# Substitutions in a nanobody against CorA

The target was the magnesium and cobalt transport protein CorA from Verrucomicrobiota.

Target sequence: MIRSLAFTTQGRLHTENVETFLMPTLLSDTNLFLWIDLENPTPEESKFVLEELFHFHPLSIEDCVKASPSPKVEEFQPKDDDRFASYLFMVIHAVDYNRKDGVFGTNELNFFLGKNFLVTYHEGTLRSVALTEERAIKGTMHIARARSCGAQSSRCHRGQLQTGAG

Starting nanobody, numbered sequentially: QVQLVESGGGLVQAGGSLRLSCAASGSVNSSWIYGWYRQAPGKQRDFLAVISGDGSTRYADSVKGRFTISRDNAKNTAYLQMNSLKVEDTAVYYCAAGDTRNYDDFYWGQGTQVTVSS

Co-folded model of the target and the binder:
């Protein structure tokens, strides 16, 4: 499933659930911040967003779609042949409180964070992502503008870079 | 209040060229972003090209190298130069535009028919 939210530079919701044919246009508008959430995406949905829309580096796409046991943060800067804008790729493990197995589990959450975009990728429903989207729609959350950073990603967020923040 | 009017559509033979125009009227300026889209019968609307206020462009892979988007800010007009046309380019072509500094919704034209015959 693909969900999308577009925000103004002032953090106000501009548009939600943009038609896929408009996503390239909104992404080209640097006065908007585009959050695209991939929840249980089909292979076709993953290809459209990760490859066709953003042209993300193959290594980060591979790490995103395959299970990764370890958290990571990697910076991707485009070279002459690359079609992607600069981004941070992050993997975290969010706590899942809805499991019935008597043990709290974790789910992998992948982020592609660029200057004017955030792409989130996760299998299954993450309550923290759903709540963050709901709060953004209602205008009750802080929307941090993404900034390019080196290998020091922990210093580049504005307290809202992780969707699991409660 | 902004209105967009597309023109330049019509019938053309495969391999031919057409130039579409999208004239904007009303309160427009150089910060506007313009986009071209098309919809063939029974298909979803497709992105073709966009040009930002600073002149930056982006193209769908299906038209890159054949289509060129441009703009003339003195005339408040965007253009789509379409070369090497194919029968599969047959569609209604739509222009959309918006003022990114004011975060307004995009305005849409009525569309112009392009038909490419073999």
């Amino acid at each position: 499933m693909i969900r999308s939210l577009a925000f103004t530079t002032q953090g106000r919701l501009h548009t939600e659930n943009v038609e896929t044919f408009l996503m390239p246009t909104l992404l080209s508008d640097t006065n908007l911040f585009l959050w695209i959430d991939l929840e249980n995406p089909t292979p076709e949905e993953s290809k459209f967003v990760l490859e066709e829309l953003f042209h993300f580096h193959p290594l980060s796409i591979e790490d995103c779609v395959k299970a990764s046991p370890s958290p990571k943060v990697e910076e991707f800067q485009p070279k002459d042949d690359d079609r992607f804008a600069s981004y941070l790729f992050m993997v975290i493990h969010a706590v899942d409180y809805n499991r019935k197995d008597g043990v709290f589990g974790t789910n992998e959450l992948n982020f592609f964070l660029g200057k004017n975009f955030l792409v989130t990728y996760h299998e299954g429903t993450l309550r923290s992502v759903a709540l963050t989207e709901e709060r953004a729609i209602k205008g009750t959350m802080h929307i941090a503008r993404a900034r390019s950073c080196g290998a020091q990603s922990s210093r580049c967020h504005r307290g809202q870079l992780q969707t699991g923040a409660g | 209040q902004v209105q967009l009017v597309e023109s330049g559509g019509g019938l053309v033979q495969a391999g031919g060229s057409l130039r579409l125009s999208c004239a904007a009227s009303g309160s427009v300026n150089s910060s506007w972003i313009y986009g071209w889209y098309r919809q063939a019968p029974g298909k979803q609307r497709d992105f073709l090209a966009v040009i930002s206020g600073d002149g930056s462009t982006r193209y769908a892979d299906s038209v890159k190298g054949r289509f060129t988007i441009s703009r003339d800010n003195a005339k408040n007009t965007a253009y789509l130069q379409m070369n090497s046309l194919k029968v599969e380019d047959t569609a209604v072509y739509y222009c959309a535009a918006g003022d990114t500094r004011n975060y307004d919704d995009f305005y849409w034209g009525q569309g112009t028919q392009v038909t490419v015959s073999s």

All structures and binding effects here came from computation, not experiment.

## D105G and F106P

This CDR3 pair was predicted to diminish binding sharply, so the starting nanobody remained the template. Binder F106 had rested against the target's helical T25 and L26, while D105 only grazed target H14 and T15. The variant could not be placed reliably. Losing the aromatic ring was a plausible cause, though adjacent glycine and proline could also have reshaped the loop.

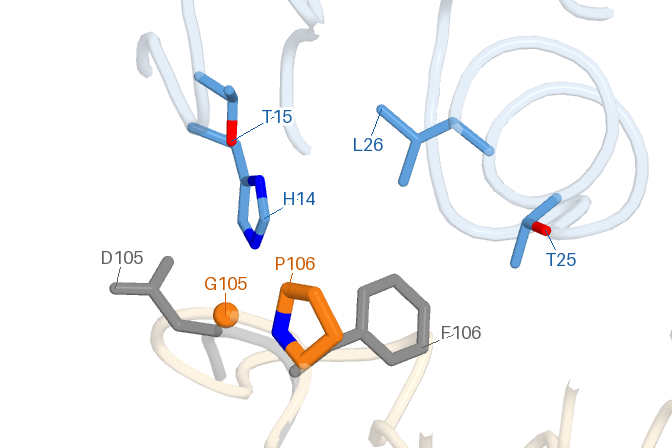
F106P and D105G overlaid on the template's pose by target H14, T15, T25 and L26, with old side chains gray, new ones orange and target residues blue. In every panel, a dashed line is a polar contact in that particular model; a bond that most other predictions lack is treated as absent in the text.

## R58Y, Y103N and F106H

The variant ranked far lower than the template. Binder R58, in CDR2, had lain against target P24 and hydrogen-bonded to the L53 backbone, Y103 had contacted target T8, and F106 had covered target T25 and L26. With all these side chains replaced, no dependable binding mode emerged, and no single substitution could be blamed.

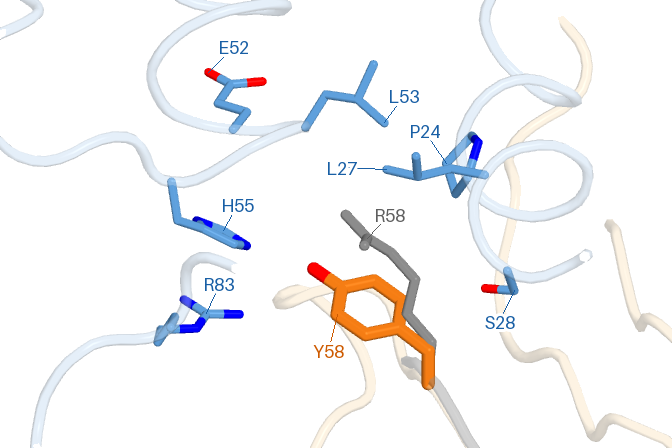
R58Y overlaid on the template's pose near target P24, S28 and L53.

## G98L and R101A

Predicted affinity rose, and this variant became the template. Binder G98 had made no lasting contact, whereas leucine just reached target L26 and D29. Alanine gave up R101's faint contact with target N31. Elsewhere, binder F106 gained target L22 and Y103 left target T8. The pair may have settled CDR3 against the hydrophobic side of the helix.

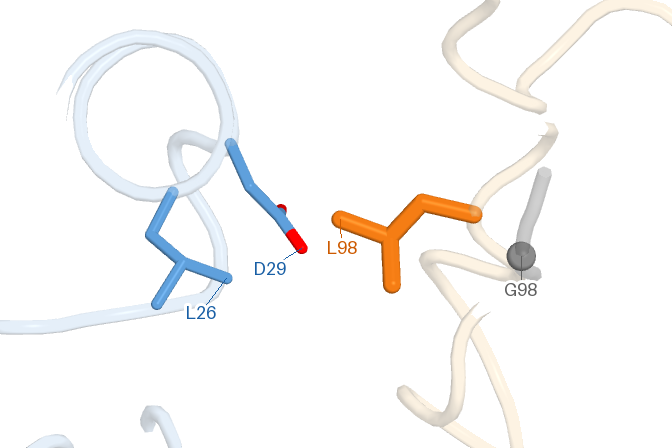
G98L beside target L26 and D29.

## I33L, R58Q and F106L

This combination was a poorer predicted binder and was dropped. In CDR1, L33 added target S28 to its D29 contact. However, Q58 lost the hydrogen bond to target L53 and only brushed P24 and S28, while L106 kept target L22 but not T25 or L26. The shorter side chains at 58 and 106 probably cost more than L33 supplied.

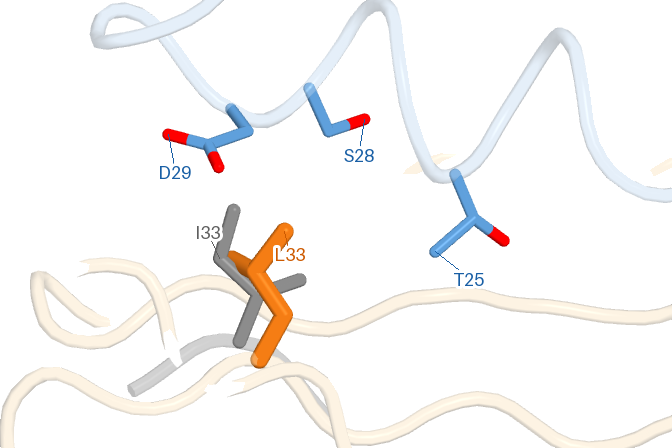
I33L beside target T25, S28 and D29.

## D104S and F106V

These substitutions were predicted to be deleterious together. Serine lost D104's slight contact with target H14. Where F106 had spanned target L22, T25 and L26, valine scarcely reached L22, suggesting it was too small for this patch. Binder Y103 picked up target L26, and F47 lost target F21. The template stayed.

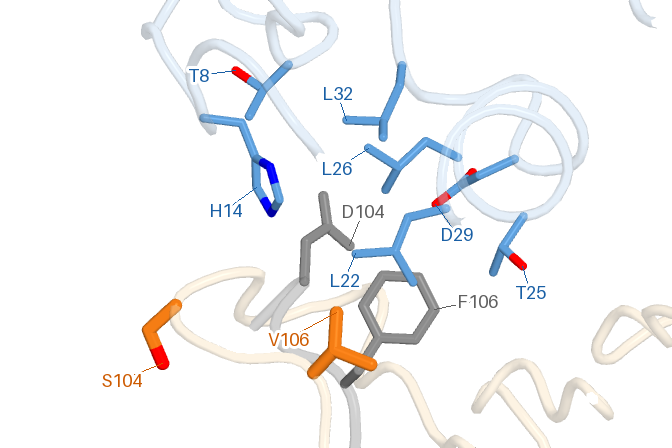
F106V and D104S with target H14, L22, T25 and L26.

## N102E and D104S

The pair was predicted to boost binding and was carried forward. Unlike N102, binder E102 engaged target H14, through a backbone hydrogen bond, while S104 lightly touched H14 and T15. Target H14 also gained packing from binder L98 and a backbone hydrogen bond with D99. Binder I33 reached target T25, although F47 lost target F21. A better seating of CDR3 around H14 seemed a likelier explanation than any direct charge pairing.

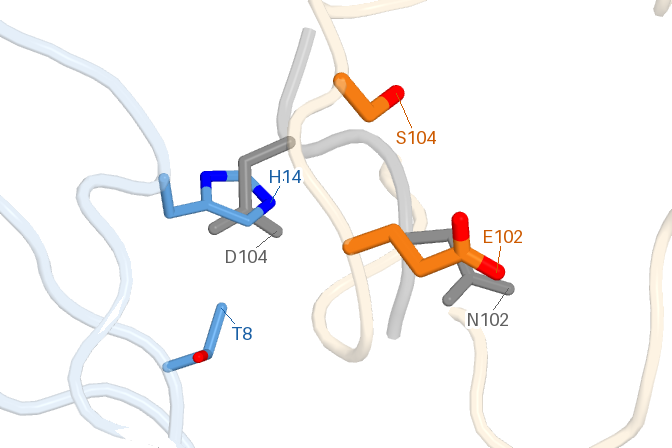
N102E and D104S near target T8 and H14, with the previous binder overlaid on the new pose.

## R58Y and Y103F

Predicted affinity fell steeply, leaving the template unchanged. Binder F103 sat against target H14 as tyrosine had. Y58 preserved the contact with target P24 but not the hydrogen bond to the L53 backbone. That made position 58 the likelier culprit: arginine's long, flexible side chain can donate to a backbone carbonyl that a rigid ring may miss.

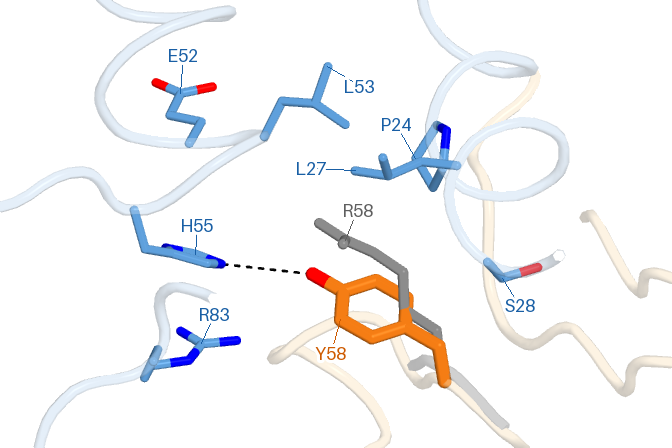
R58Y among target P24, L27, S28 and L53.

## S52L, L98I and T100P

This variant was a much poorer predicted binder, with no trustworthy placement. In the template, S52 had hydrogen-bonded to the target's S28 backbone, L98 had met target H14, and T100 had lain against target D29 and L32. Leucine removed the hydroxyl at 52, while branched isoleucine and proline may have constrained CDR3 unfavorably.

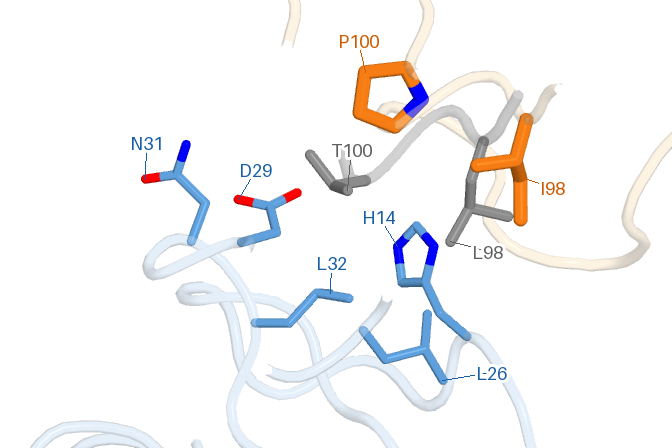
T100P and L98I near target H14, D29 and L32.

## S52Y and A101G

The substitutions were predicted to be strongly deleterious. Binder Y52 hydrogen-bonded to target S28 and pressed against S28 and R83, while position 101 traded a marginal contact with target T8 for one with N31. The nanobody shifted, separating its I33 from target T25 and R58 from target P24, and breaking the salt bridge from D61 to target R83. The bulky ring may have pushed it out of place.

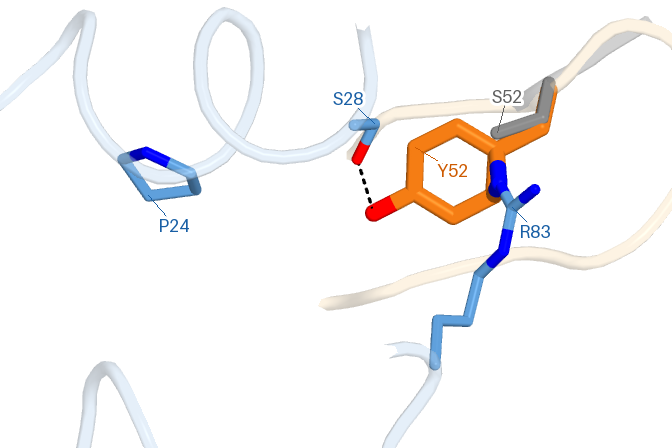
S52Y by target P24, S28 and R83, with the template overlaid on the new pose.

## I33R, V50S and T100Y

This set ranked far below the template and gave no reliable complex. Binder I33 and V50 had both leaned on target T25, I33 also on D29, and T100 on target D29 and L32. Making compact hydrophobic residues charged or polar, while enlarging position 100, may have spoiled that fit.

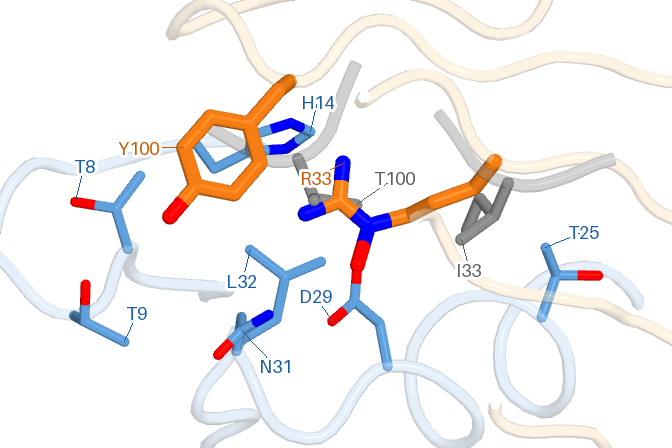
T100Y and I33R near target T25, D29 and L32.

## L98F, T100R and E102Y

Predicted affinity fell, and the variant was set aside. Binder R100 formed a salt bridge with target D29 and exchanged L32 for N31. Position 98 moved from target H14 to T25, and Y102 lost the backbone hydrogen bond to H14. Binder F47 and Y103 gained target F21 and L32, respectively, but I33 left target T25 and D29, and S52 lost its bond to target S28. The new contacts apparently did not repay these losses.

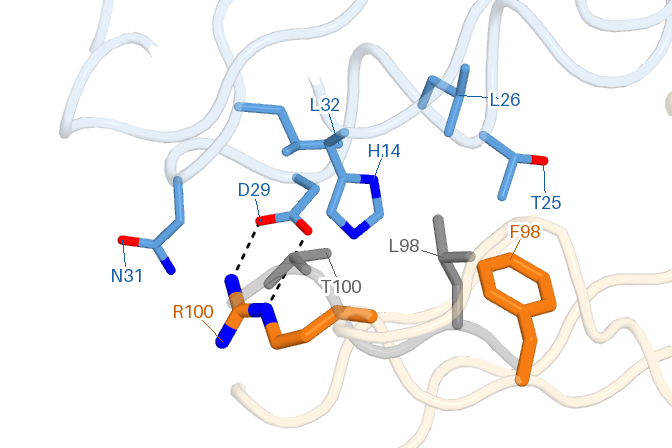
T100R and L98F with target H14, T25, D29 and N31.

## S52R and E102D

This pair ranked lower than the template. Binder R52 retained the hydrogen bond to the target's S28 backbone and added packing there, but D102 made no persistent contact. Binder L98 and D99 disengaged from target H14, and I33 from target T25, although Y103 gained a backbone hydrogen bond to H14 and contact with target L32. The CDR3 rearrangement or the bulk at 52 could have been responsible.

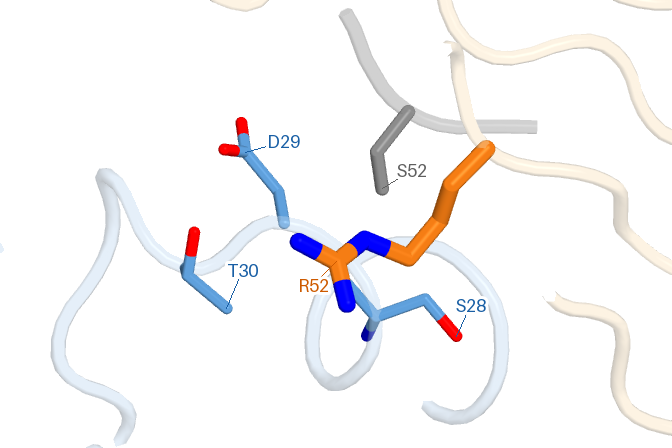
S52R beside target S28, D29 and T30.

## Y103D and S104A

The change was predicted to be neutral and was not kept. Binder D103 traded packing on target H14 for a salt bridge with R12, and A104 made a backbone hydrogen bond to H14. As the nanobody shifted, its I33 went from target T25 to S28 and L98 from target H14 to D29. Binder T100 gained a backbone bond to target N31, while D99 lost its bond to H14. Gains and losses seemed to cancel.

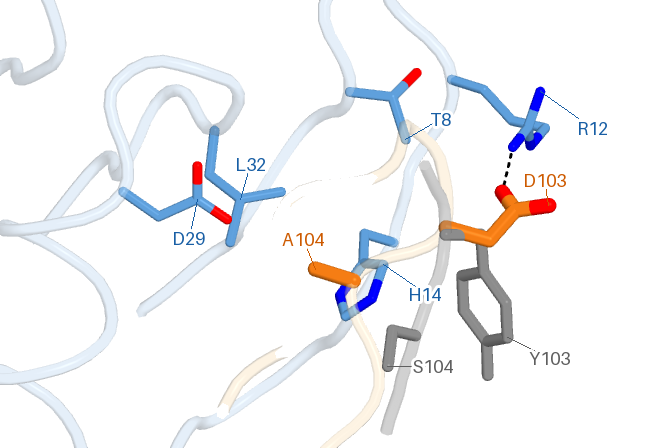
Y103D and S104A near target R12 and H14, with the template overlaid on the new pose.

## I33P, S52T and G55D

The variant was a better predicted binder and became the template. Binder P33 kept target D29 but not T25, T52 rested against target S28 in place of serine's hydrogen bond, and position 55 still made no stable contact.

CDR3 changed more. Its L98 moved from target H14 to T25 and L26, and E102 left H14 for target R12. Binder Y103 stopped packing against H14, and its backbone paired with those of target L13 and H14. The benefit may therefore have been indirect, and no single substitution could be credited.

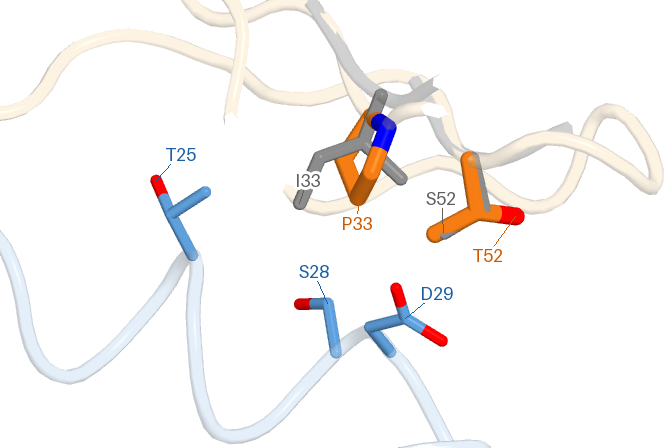
I33P and S52T by target T25, S28 and D29, with the previous binder overlaid on the new pose.

## R58K and D105F

These substitutions were predicted to diminish binding greatly. Binder R58 had contacted target P24 and L53 and bonded to the L53 backbone, whereas lysine merely skimmed L53. F105 brushed target H14 and V50 gained target S28, but Y103 lost its backbone pairing with target L13 and H14. Positive charge alone seemed insufficient at 58, though the disturbed CDR3 may have mattered too.

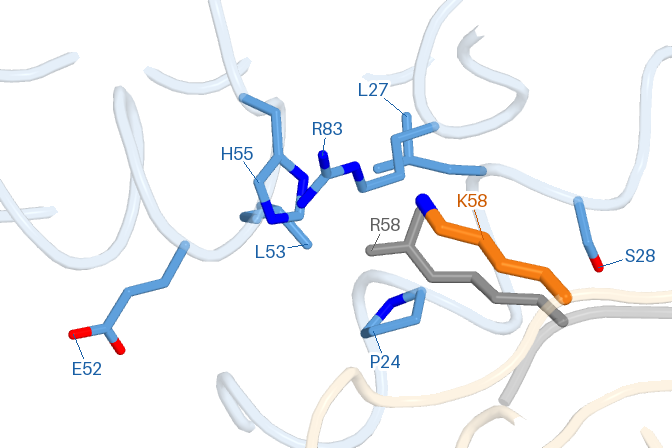
R58K near target P24, E52 and L53.

## R58F, A101R and F106D

Predicted affinity dropped sharply, and no convincing pose was found. Phenylalanine could not supply R58's hydrogen bond to target L53, and aspartate put a charge where F106 had covered target L22, T25 and L26. Binder A101 had only grazed target T8 and H14, so its reversion probably mattered less.

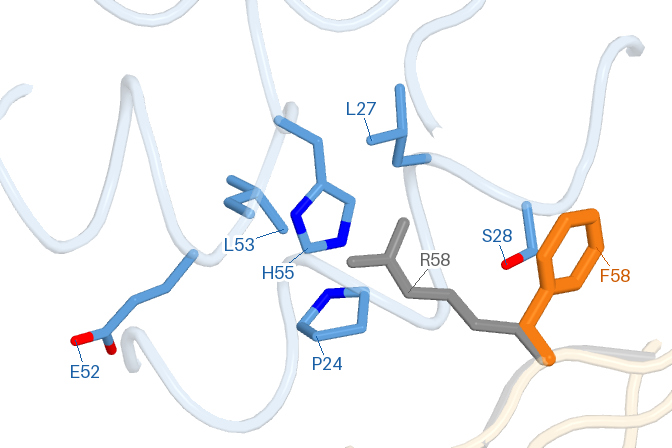
R58F overlaid on the template's pose near target P24, L27 and L53.

## What the predictions favored

The best design carried I33P, S52T, G55D, G98L, R101A, N102E and D104S, and ranked far higher than the starting nanobody.

Final sequence: QVQLVESGGGLVQAGGSLRLSCAASGSVNSSWPYGWYRQAPGKQRDFLAVITGDDSTRYADSVKGRFTISRDNAKNTAYLQMNSLKVEDTAVYYCAALDTAEYSDFYWGQGTQVTVSS

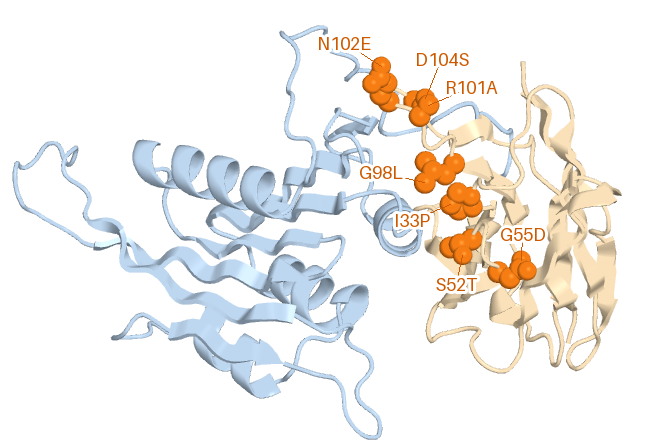
The final complex, with CorA pale blue, the nanobody pale orange and side chains that differ from the start as orange spheres.

The predictions favored hydrophobic cover for the target's helical F21, L22, P24, T25 and L26. Binder F106 and L98 supplied it alongside V50 and framework Y37, R45, F47 and W108, with Y37 also hydrogen-bonding to target T25. Those framework positions were never varied. Nearby, binder R58 reached the target's L53 backbone, and D61 paired with target R83.

Compact residues at binder 33 and 52 suited the target's S28–D29 loop. In CDR3, the favored arrangement had backbone hydrogen bonds from D99, Y103 and S104 to the target's L13–H14 segment, plus a salt bridge from E102 to target R12.

Every variant that replaced R58 or F106, put a large residue at 52 or altered T100 ranked lower, although each carried other substitutions too. The predictions thus favored keeping arginine at 58, phenylalanine at 106 and small side chains at 52 and 100, and avoiding new contacts that came at the expense of the grip on the helix.